The target is an SGNH/GDSL hydrolase family protein from Halobacillus.

Target sequence: MKKIGLLLFLLLWMTGSAHVYSSEKQITALGDSIPYGYQLTPGNKQASPQAFPYLIGEKSGMAVHNLSVPGLTSGELLQELKTNKAVRKTVADSDYVLLYIGGNDLLNFLKQNDPGHGVDLEKAAPVIRNLIYNVYSTILEIDALTDGEIFIYNLYNPYPAASDQLNAPLAYINKQYQSLVQLVRHFASVTLLDAYEVFDGHPEYIIERDVHPNKKGQEKLAELGWNQLKKKL

Starting binder: EKRFRLEDLTEEDVKGMSRKDIKDLIAEAMRKYDDLDLLEELADIFDAAGGSGRPSKGGQALYNIIKALQDNQ

This is the structural model for those sequences.
């Protein structure tokens, strides 16, 4: 009888120490194709388990609610946060929010304004202003819904071969993200994650002939996010 | 629901500004003024004011920036 009781105790201890993975805390991911893991799931019919939000969930032991939408712009995200009751409830229940948005705003501008002649700042300025307004408003909408910590990624260069034309405008956009977080941290719990620096000089993090991160790129985004999030545990 | 608007903001309004009022006015200014350095300027002023503990200092700084932008139109 005493040997059976000890065996049950050891089994409970081993399961508790080896595989018991329980957290009541929740991570919500908001954004575009990047947190979705676009091109990493057949037909893109669902978010990829290789996407960085799920990788952070694995590292942290937390549940992940991935609300990302391929192709989403900053304006569309803000509209969803203002009007979609299901999105608002999921964010309100979150302890941590991962935010990646703005890449499609940039790509849409580049499709209309060939960067081969350099980026026209007169045409870029209103696009950048609108992007930054939408990101500011998005962070504040999230803060109104939850006391959780907000982690926002900046933008990496989607066209490494065009770095000579894109580095200056991207540096300016990412300076705006930096100034935005510097300002908004007075009102909300927000941290900037420097995806631009992580991807700079690393074209092998991007899917060949595409703009989306490959598996390695997603791992690097997850590492970047996890290294900051774990400081808030 | 905004309590204050950029176009009729007065220095007296600063005394009554909440944190929400300040956030709403910043959003309006970002939409209205074509000043790409606005955020950096605001961020530096809020850092210098010692954080979010005193809305009246942030509100006054914001009012002064808005007034300067309006005077340059």
């Amino acid at each position: 009888m005493k040997k059976i009781g000890l065996l049950l105790f050891l089994l409970l201890w081993m399961t508790g120490s080896a595989h018991v993975y329980s957290s009541e805390k929740q991570i919500t991911a908001l954004g575009d194709s990047i947190p979705y893991g676009y091109q990493l799931t057949p037909g893109n019919k669902q978010a990829s388990p290789q996407a960085f939000p799920y990788l952070i969930g694995e590292k942290s032991g937390m549940a992940v609610h991935n609300l990302s939408v391929p192709g989403l712009t900053s304006g569309e995200l803000l509209q969803e946060l203002k009007t979609n009751k299901a999105v608002r409830k999921t964010v309100a229940d979150s302890d941590y929010v991962l935010l990646y948005i703005g890449g499609n705003d940039l790509l849409n501008f580049l499709k209309q304004n060939d960067p081969g002649h350099g980026v026209d700042l007169e045409k870029a300025a209103p696009v950048i202003r609108n992007l930054i307004y939408n990101v500011y408003s998005t962070i504040l909408e999230i803060d109104a819904l939850t006391d959780g910590e907000i982690f926002i990624y900046n933008l990496y260069n989607p066209y490494p071969a065009a770095s000579d034309q894109l580095n200056a405008p991207l540096a300016y956009i990412n300076k705006q993200y930096q100034s935005l977080v510097q300002l908004v941290r007075h009102f909300a719990s927000v941290t900037l994650l420097d995806a631009y620096e992580v991807f700079d000089g690393h074209p092998e993090y991007i899917i060949e002939r595409d703009v989306h991160p490959n598996k390695k790129g997603q791992e690097k985004l997850a590492e970047l996010g996890w290294n900051q999030l774990k400081k808030k545990l | 629901e905004k309590r204050f608007r950029l176009e009729d903001l007065t220095e007296e309004d600063v005394k009554g500004m909440s944190r929400k009022d300040i956030k709403d006015l910043i959003a309006e200014a970002m939409r209205k003024y074509d000043d790409l350095d606005l955020l950096e300027e605001l961020a530096d002023i809020f850092d210098a004011a010692g954080g979010s503990g005193r809305p009246s200092k942030g509100g006054q700084a914001l009012y002064n920036i808005i007034k300067a932008l309006q005077d340059n139109q």

All structures and binding outcomes here are computed predictions, not measurements.

The first design combined Lys23→Gln, Leu36→Pro and Leu39→Ile. In the binder, Lys23 (helix 2) had contacted target Tyr136, Leu140 and Phe187; Leu36 (a loop), target Ala125, Tyr172 and Gln176; and Leu39 (helix 3), target Ser179 and Leu180. The variant's predicted binding outperformed the starting binder's, making it the parent. Gln23 and Ile39 kept their partners, while Pro36 gave up Ala125 and a backbone hydrogen bond to Tyr172. Proline may have stiffened the loop, but the contacts did not explain the gain.

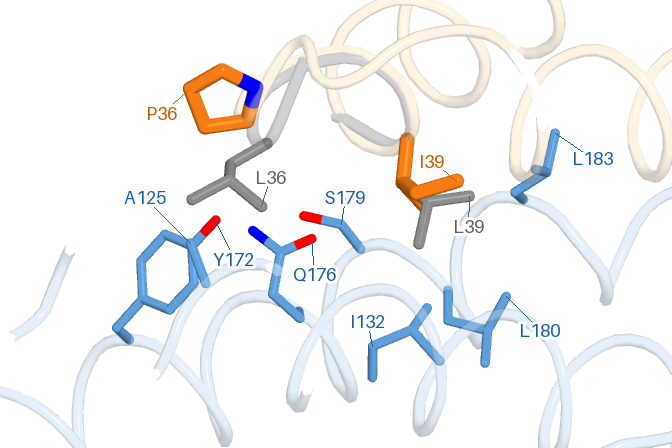
Leu39→Ile and Leu36→Pro near target Tyr172, Gln176, Ser179 and Leu180, with old side chains gray, new ones orange and target residues blue. Here and below, any dashes link polar atoms that lie close in one sampled model; some don't hold up in repeat predictions, and the text doesn't count them.

Next came Glu40→Gln and Ile65→Leu. Glu40 had formed a salt bridge with target Lys175, while Ile65, in helix 4, had no lasting target contact. The pair favored binding in the model and was carried forward. Gln40 hydrogen-bonded to target Lys175, Ser179 and Gln182, Ile39 reached target Ile132, and Leu65 stayed off the interface. An amide both donates and accepts hydrogen bonds, which probably suited this polar patch.

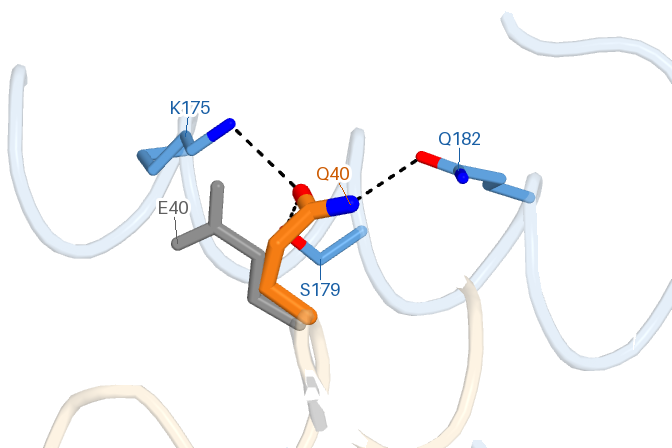
Glu40→Gln beside target Lys175, Ser179 and Gln182.

Ile22→Arg, Arg31→Glu and Ala43→Ile changed residues that had rested on target Phe187, Tyr133, and Gln182 and Leu183, respectively. Predicted affinity was severely compromised. Arg22 lost Phe187, Glu31 kept Tyr133, and Ile43 added target Ser179. Meanwhile Ile26 left target Leu183, and Pro36 left target Tyr172 and Gln176, suggesting that extra bulk or charge had disturbed the fit.

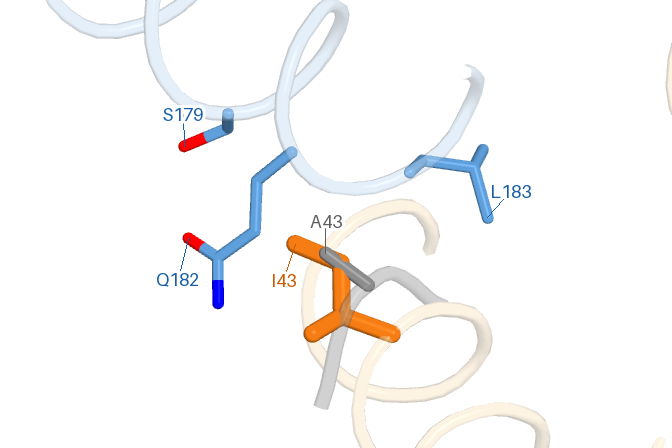
Ala43→Ile among target Ser179, Gln182 and Leu183.

Gln23→Ile was paired with Ala27→Arg. Gln23 had lain against target Leu140 and Phe187, its backbone hydrogen-bonded to target Tyr136, and Ala27 against target Tyr133 and Tyr136. This variant showed much poorer predicted binding. Ile23 retained only Leu140, and Arg27 traded both tyrosines for a hydrogen bond to target Ser137. A new salt bridge from Arg19 to target Asp143 apparently could not replace the aromatic contacts.

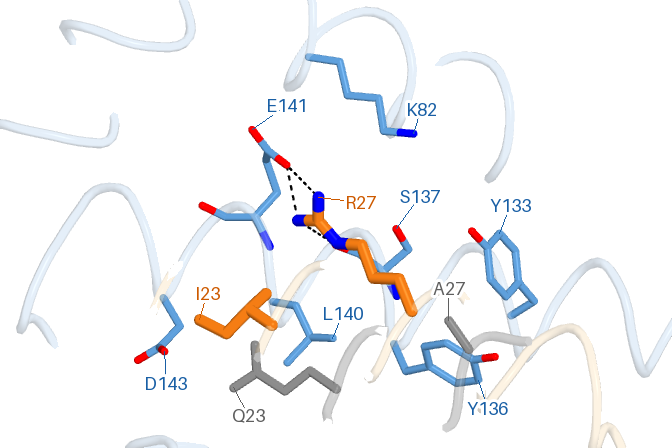
Ala27→Arg and Gln23→Ile near target Tyr133, Tyr136, Ser137 and Leu140.

Another design joined Arg31→Val, Gln40→Glu and Ala43→Asp, at positions facing target Tyr133, the polar patch around target Ser179, and target Gln182 and Leu183, respectively. Predicted affinity went down. Val31 kept Tyr133 and Asp43 gained a hydrogen bond to target His186, but Glu40 only grazed the patch, and Asp44 lost its hydrogen bond to Gln182. Clustering acidic side chains on helix 3 may have weakened this network.

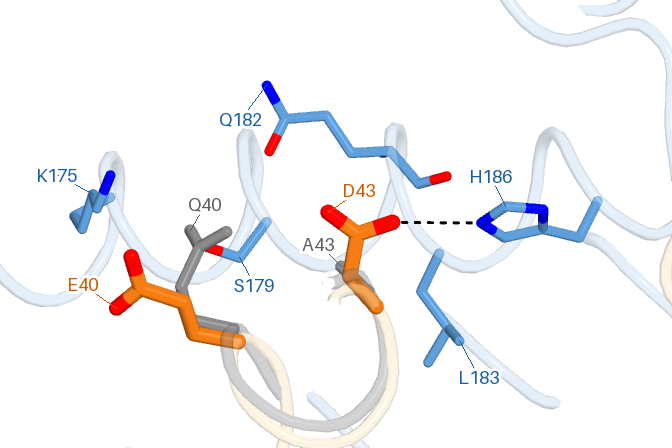
Ala43→Asp and Gln40→Glu near target Lys175, Ser179, Gln182 and His186.

Pro36→Glu, Leu42→Trp and Gly50→Ser followed. Pro36 had engaged target Tyr172 and Gln176, Leu42 had touched target Leu183, and the loop residue Gly50 had no steady partner. In the model, the variant underperformed the parent by a wide margin. Glu36 and Trp42 preserved those contacts and Ser50 brushed target His186, leaving the drop unexplained.

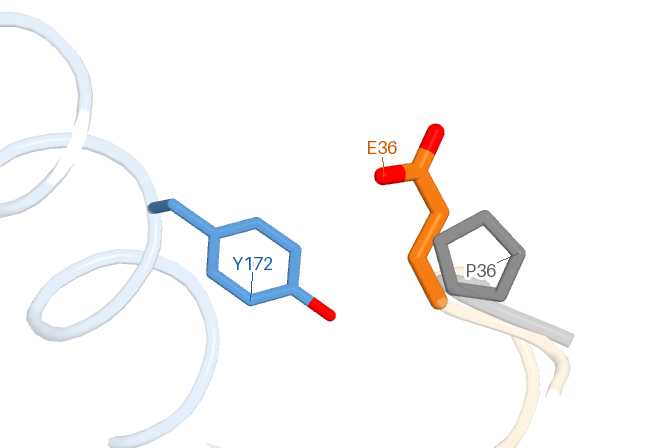
Pro36→Glu beside target Tyr172.

Ile22→Leu, Ala27→Pro and Met30→Leu all lay in helix 2, where Ile22 had met target Phe187 and the other two had shared target Tyr133 and Tyr136. Together they strongly disfavored predicted binding. Leu22 lost Phe187 and Leu30 lost Tyr133. Pro27 retained both tyrosines, but proline lacks the backbone hydrogen that a helix uses for bonding and may have distorted it.

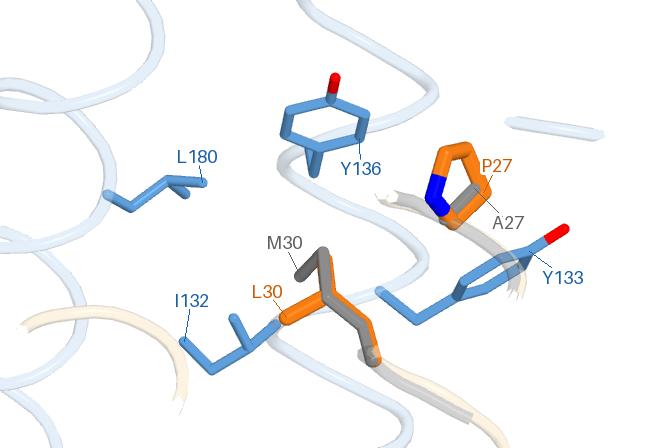
Met30→Leu and Ala27→Pro near target Ile132, Tyr133 and Tyr136.

The next design carried Ile26→Phe, Met30→Glu and Ala43→Met. Ile26 had bridged target Tyr136, Leu183 and Phe187; Met30 had leaned on target Tyr133 and Tyr136, and Ala43 on target Gln182 and Leu183. Modelled affinity was badly impaired. No reliable bound arrangement emerged, so new contacts could not be assigned. Two enlarged side chains and a new charge may have been too much for this largely nonpolar surface.

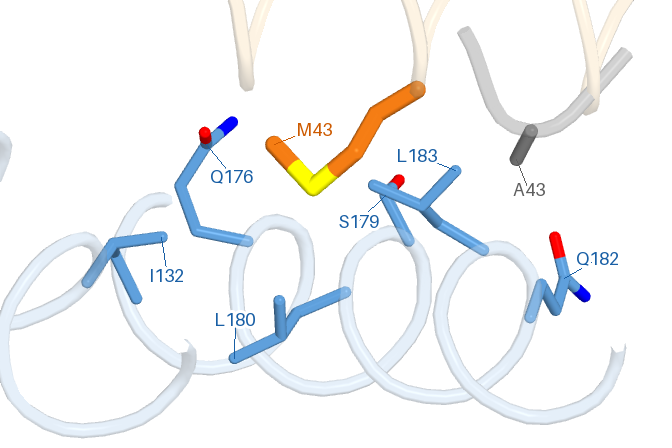
Ala43→Met with target Ser179, Gln182 and Leu183.

Gln23→Asp and Ile26→Met replaced two residues that had both contacted target Tyr136 and Phe187, with Gln23 also reaching target Leu140 and Ile26 target Leu183. The variant showed far poorer binding in the prediction. The binder shifted, and both new residues held only Tyr136. Losing the surrounding hydrophobic contacts probably loosened helix 2.

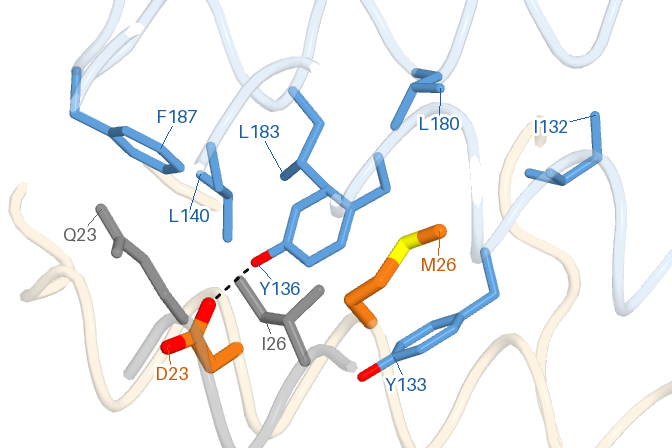
Ile26→Met and Gln23→Asp near target Tyr136, Leu140, Leu183 and Phe187.

Arg31→Met, Asp34→Asn and Pro36→Leu were then tested together. Arg31 had touched target Tyr133, Asp34 in the loop had formed a salt bridge with target Arg129, and Pro36 had engaged target Tyr172 and Gln176. Predicted affinity stayed about the same, and the parent was retained. Met31 kept Tyr133, Asn34 hydrogen-bonded to Arg129, and Leu36 stayed on Tyr172, moving its backbone hydrogen bond there from Gln176. These exchanges may have been roughly equivalent, or may have offset one another.

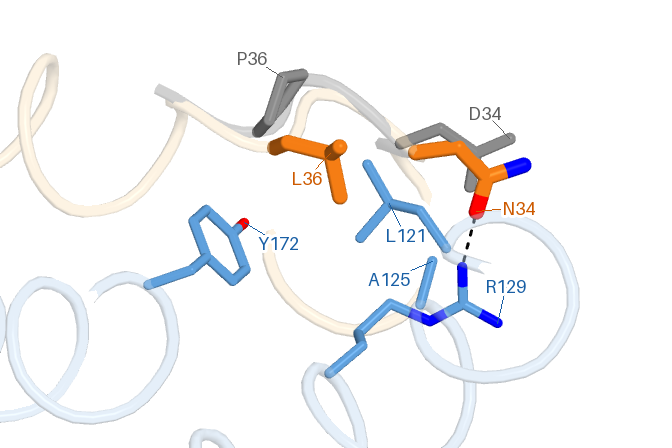
Pro36→Leu and Asp34→Asn near target Arg129 and Tyr172.

Arg19→His and Pro36→Tyr altered residues that had lain against target Phe187 and Tyr172, respectively. The variant's computed binding fell short of the parent's. Tyr36 preserved the loop's contacts, but His19 had no steady partner and Ala27 lost target Tyr133. Histidine may have been too short to reach Phe187 from the start of this helix face.

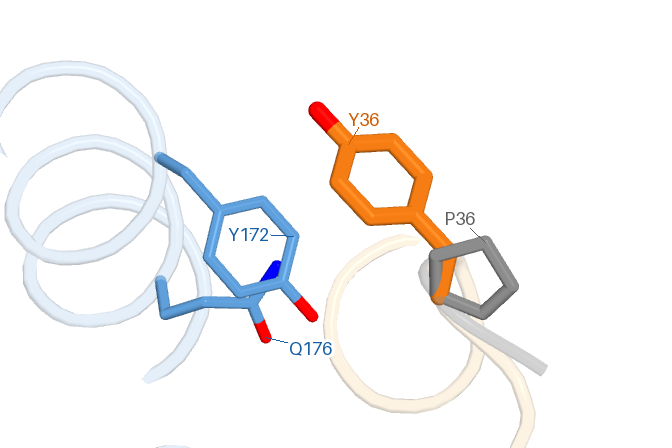
Pro36→Tyr beside target Tyr172 and Gln176.

Arg19→Leu came with Phe46→Tyr. Both original residues had touched target Phe187, and Phe46, in helix 3, also met target Leu183 and His186. The substitutions disfavored modelled binding. The new residues kept these partners, yet Ile22, Ile26 and Ile39 lost target Phe187, Leu183 and Ile132, respectively. Either the added hydroxyl or the shorter side chain at 19 could have unsettled nearby packing.

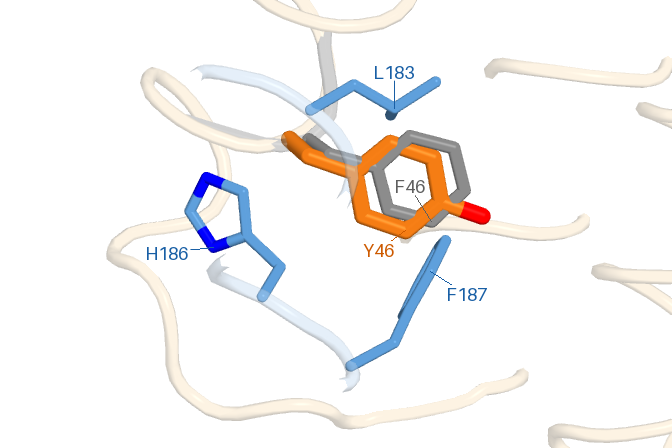
Phe46→Tyr among target Leu183, His186 and Phe187.

Ala27→Val and Met30→Val changed the pair resting on target Tyr133 and Tyr136. Predicted affinity was heavily compromised. Val27 kept both rings, whereas Val30 only skimmed Tyr133 and target Arg129. Valine lacks methionine's reach and is a poor helix former, and either property could have mattered.

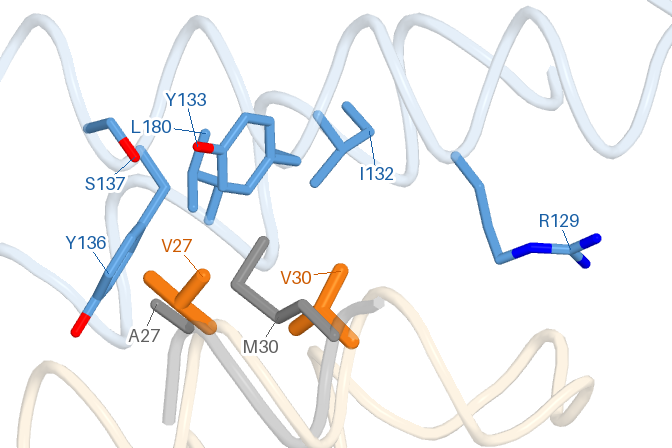
Met30→Val and Ala27→Val near target Arg129, Tyr133 and Tyr136.

Asp34→Glu and Gly51→Met both fell in loops. Asp34 had paired with target Arg129, while Gly51 had no regular target contact. This variant showed better predicted binding and became the parent. The longer Glu34 kept the salt bridge and also packed against Arg129, Met51 reached target Phe187, and Asp47 regained packing against target Gln182. Both substitutions plausibly helped by extending the interface at its edges, though neither was tested alone.

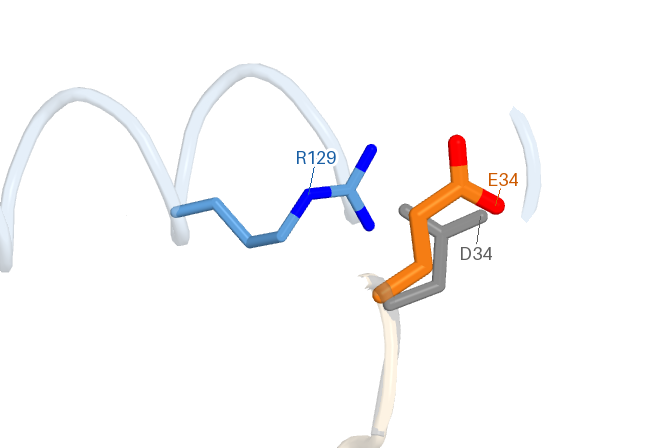
Asp34→Glu beside target Arg129.

Glu1→Met, Ile22→Val and Phe46→Met were made on that parent. Glu1 had been off the interface, Ile22 had touched target Phe187, and Phe46 target Leu183, His186 and Phe187. Predicted affinity went down sharply. The binder changed position: Met46 met target Leu121 instead, Val22 touched His186 and Phe187, and Met1 remained uninvolved. The phenyl ring had probably helped anchor helix 3, although Val22 may also have contributed to the shift.

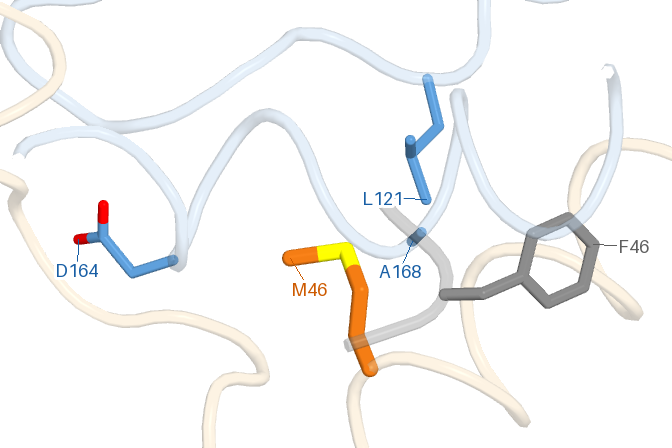
Phe46→Met near target Leu121, Asp164 and Ala168, with the old binder superimposed on the new pose.

The best design carried Lys23→Gln, Asp34→Glu, Leu36→Pro, Leu39→Ile, Glu40→Gln, Gly51→Met and Ile65→Leu. It was predicted to bind far better than the starting binder, with a confidently modelled interface.

Final binder: EKRFRLEDLTEEDVKGMSRKDIQDLIAEAMRKYEDPDLIQELADIFDAAGMSGRPSKGGQALYNLIKALQDNQ

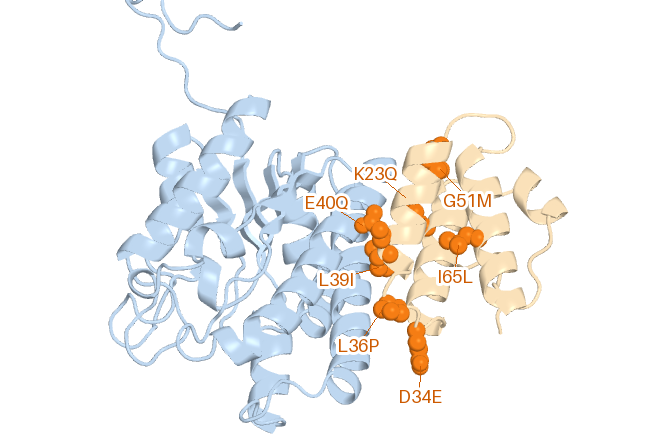
The final complex, with the target pale blue, the binder pale orange and side chains that differ from the start as orange spheres.

Overall, the predictions favored two binder helices fitted closely to a hydrophobic surface around target Tyr133, Tyr136, Leu183 and Phe187. Binder Ile22, Ile26, Met30, Ile39, Leu42 and Phe46 carried that packing, with small alanines at 27 and 43 and Arg19 and Gln23 flanking Phe187. At the edges, the favored binder had an amide at 40 for target Lys175, Ser179 and Gln182, a long acid at 34 for target Arg129, proline at 36 against target Tyr172, and methionine at 51 on Phe187.

Because substitutions came in groups, the cautions apply to combinations. The predictions argued against enlarging binder positions 27, 42 or 43, placing new charges on the hydrophobic surface, or putting proline within helix 2. Even conservative replacements at 22, 26, 30 and 46 appeared only in designs predicted to bind worse, suggesting that this target wants the right shape as well as hydrophobicity.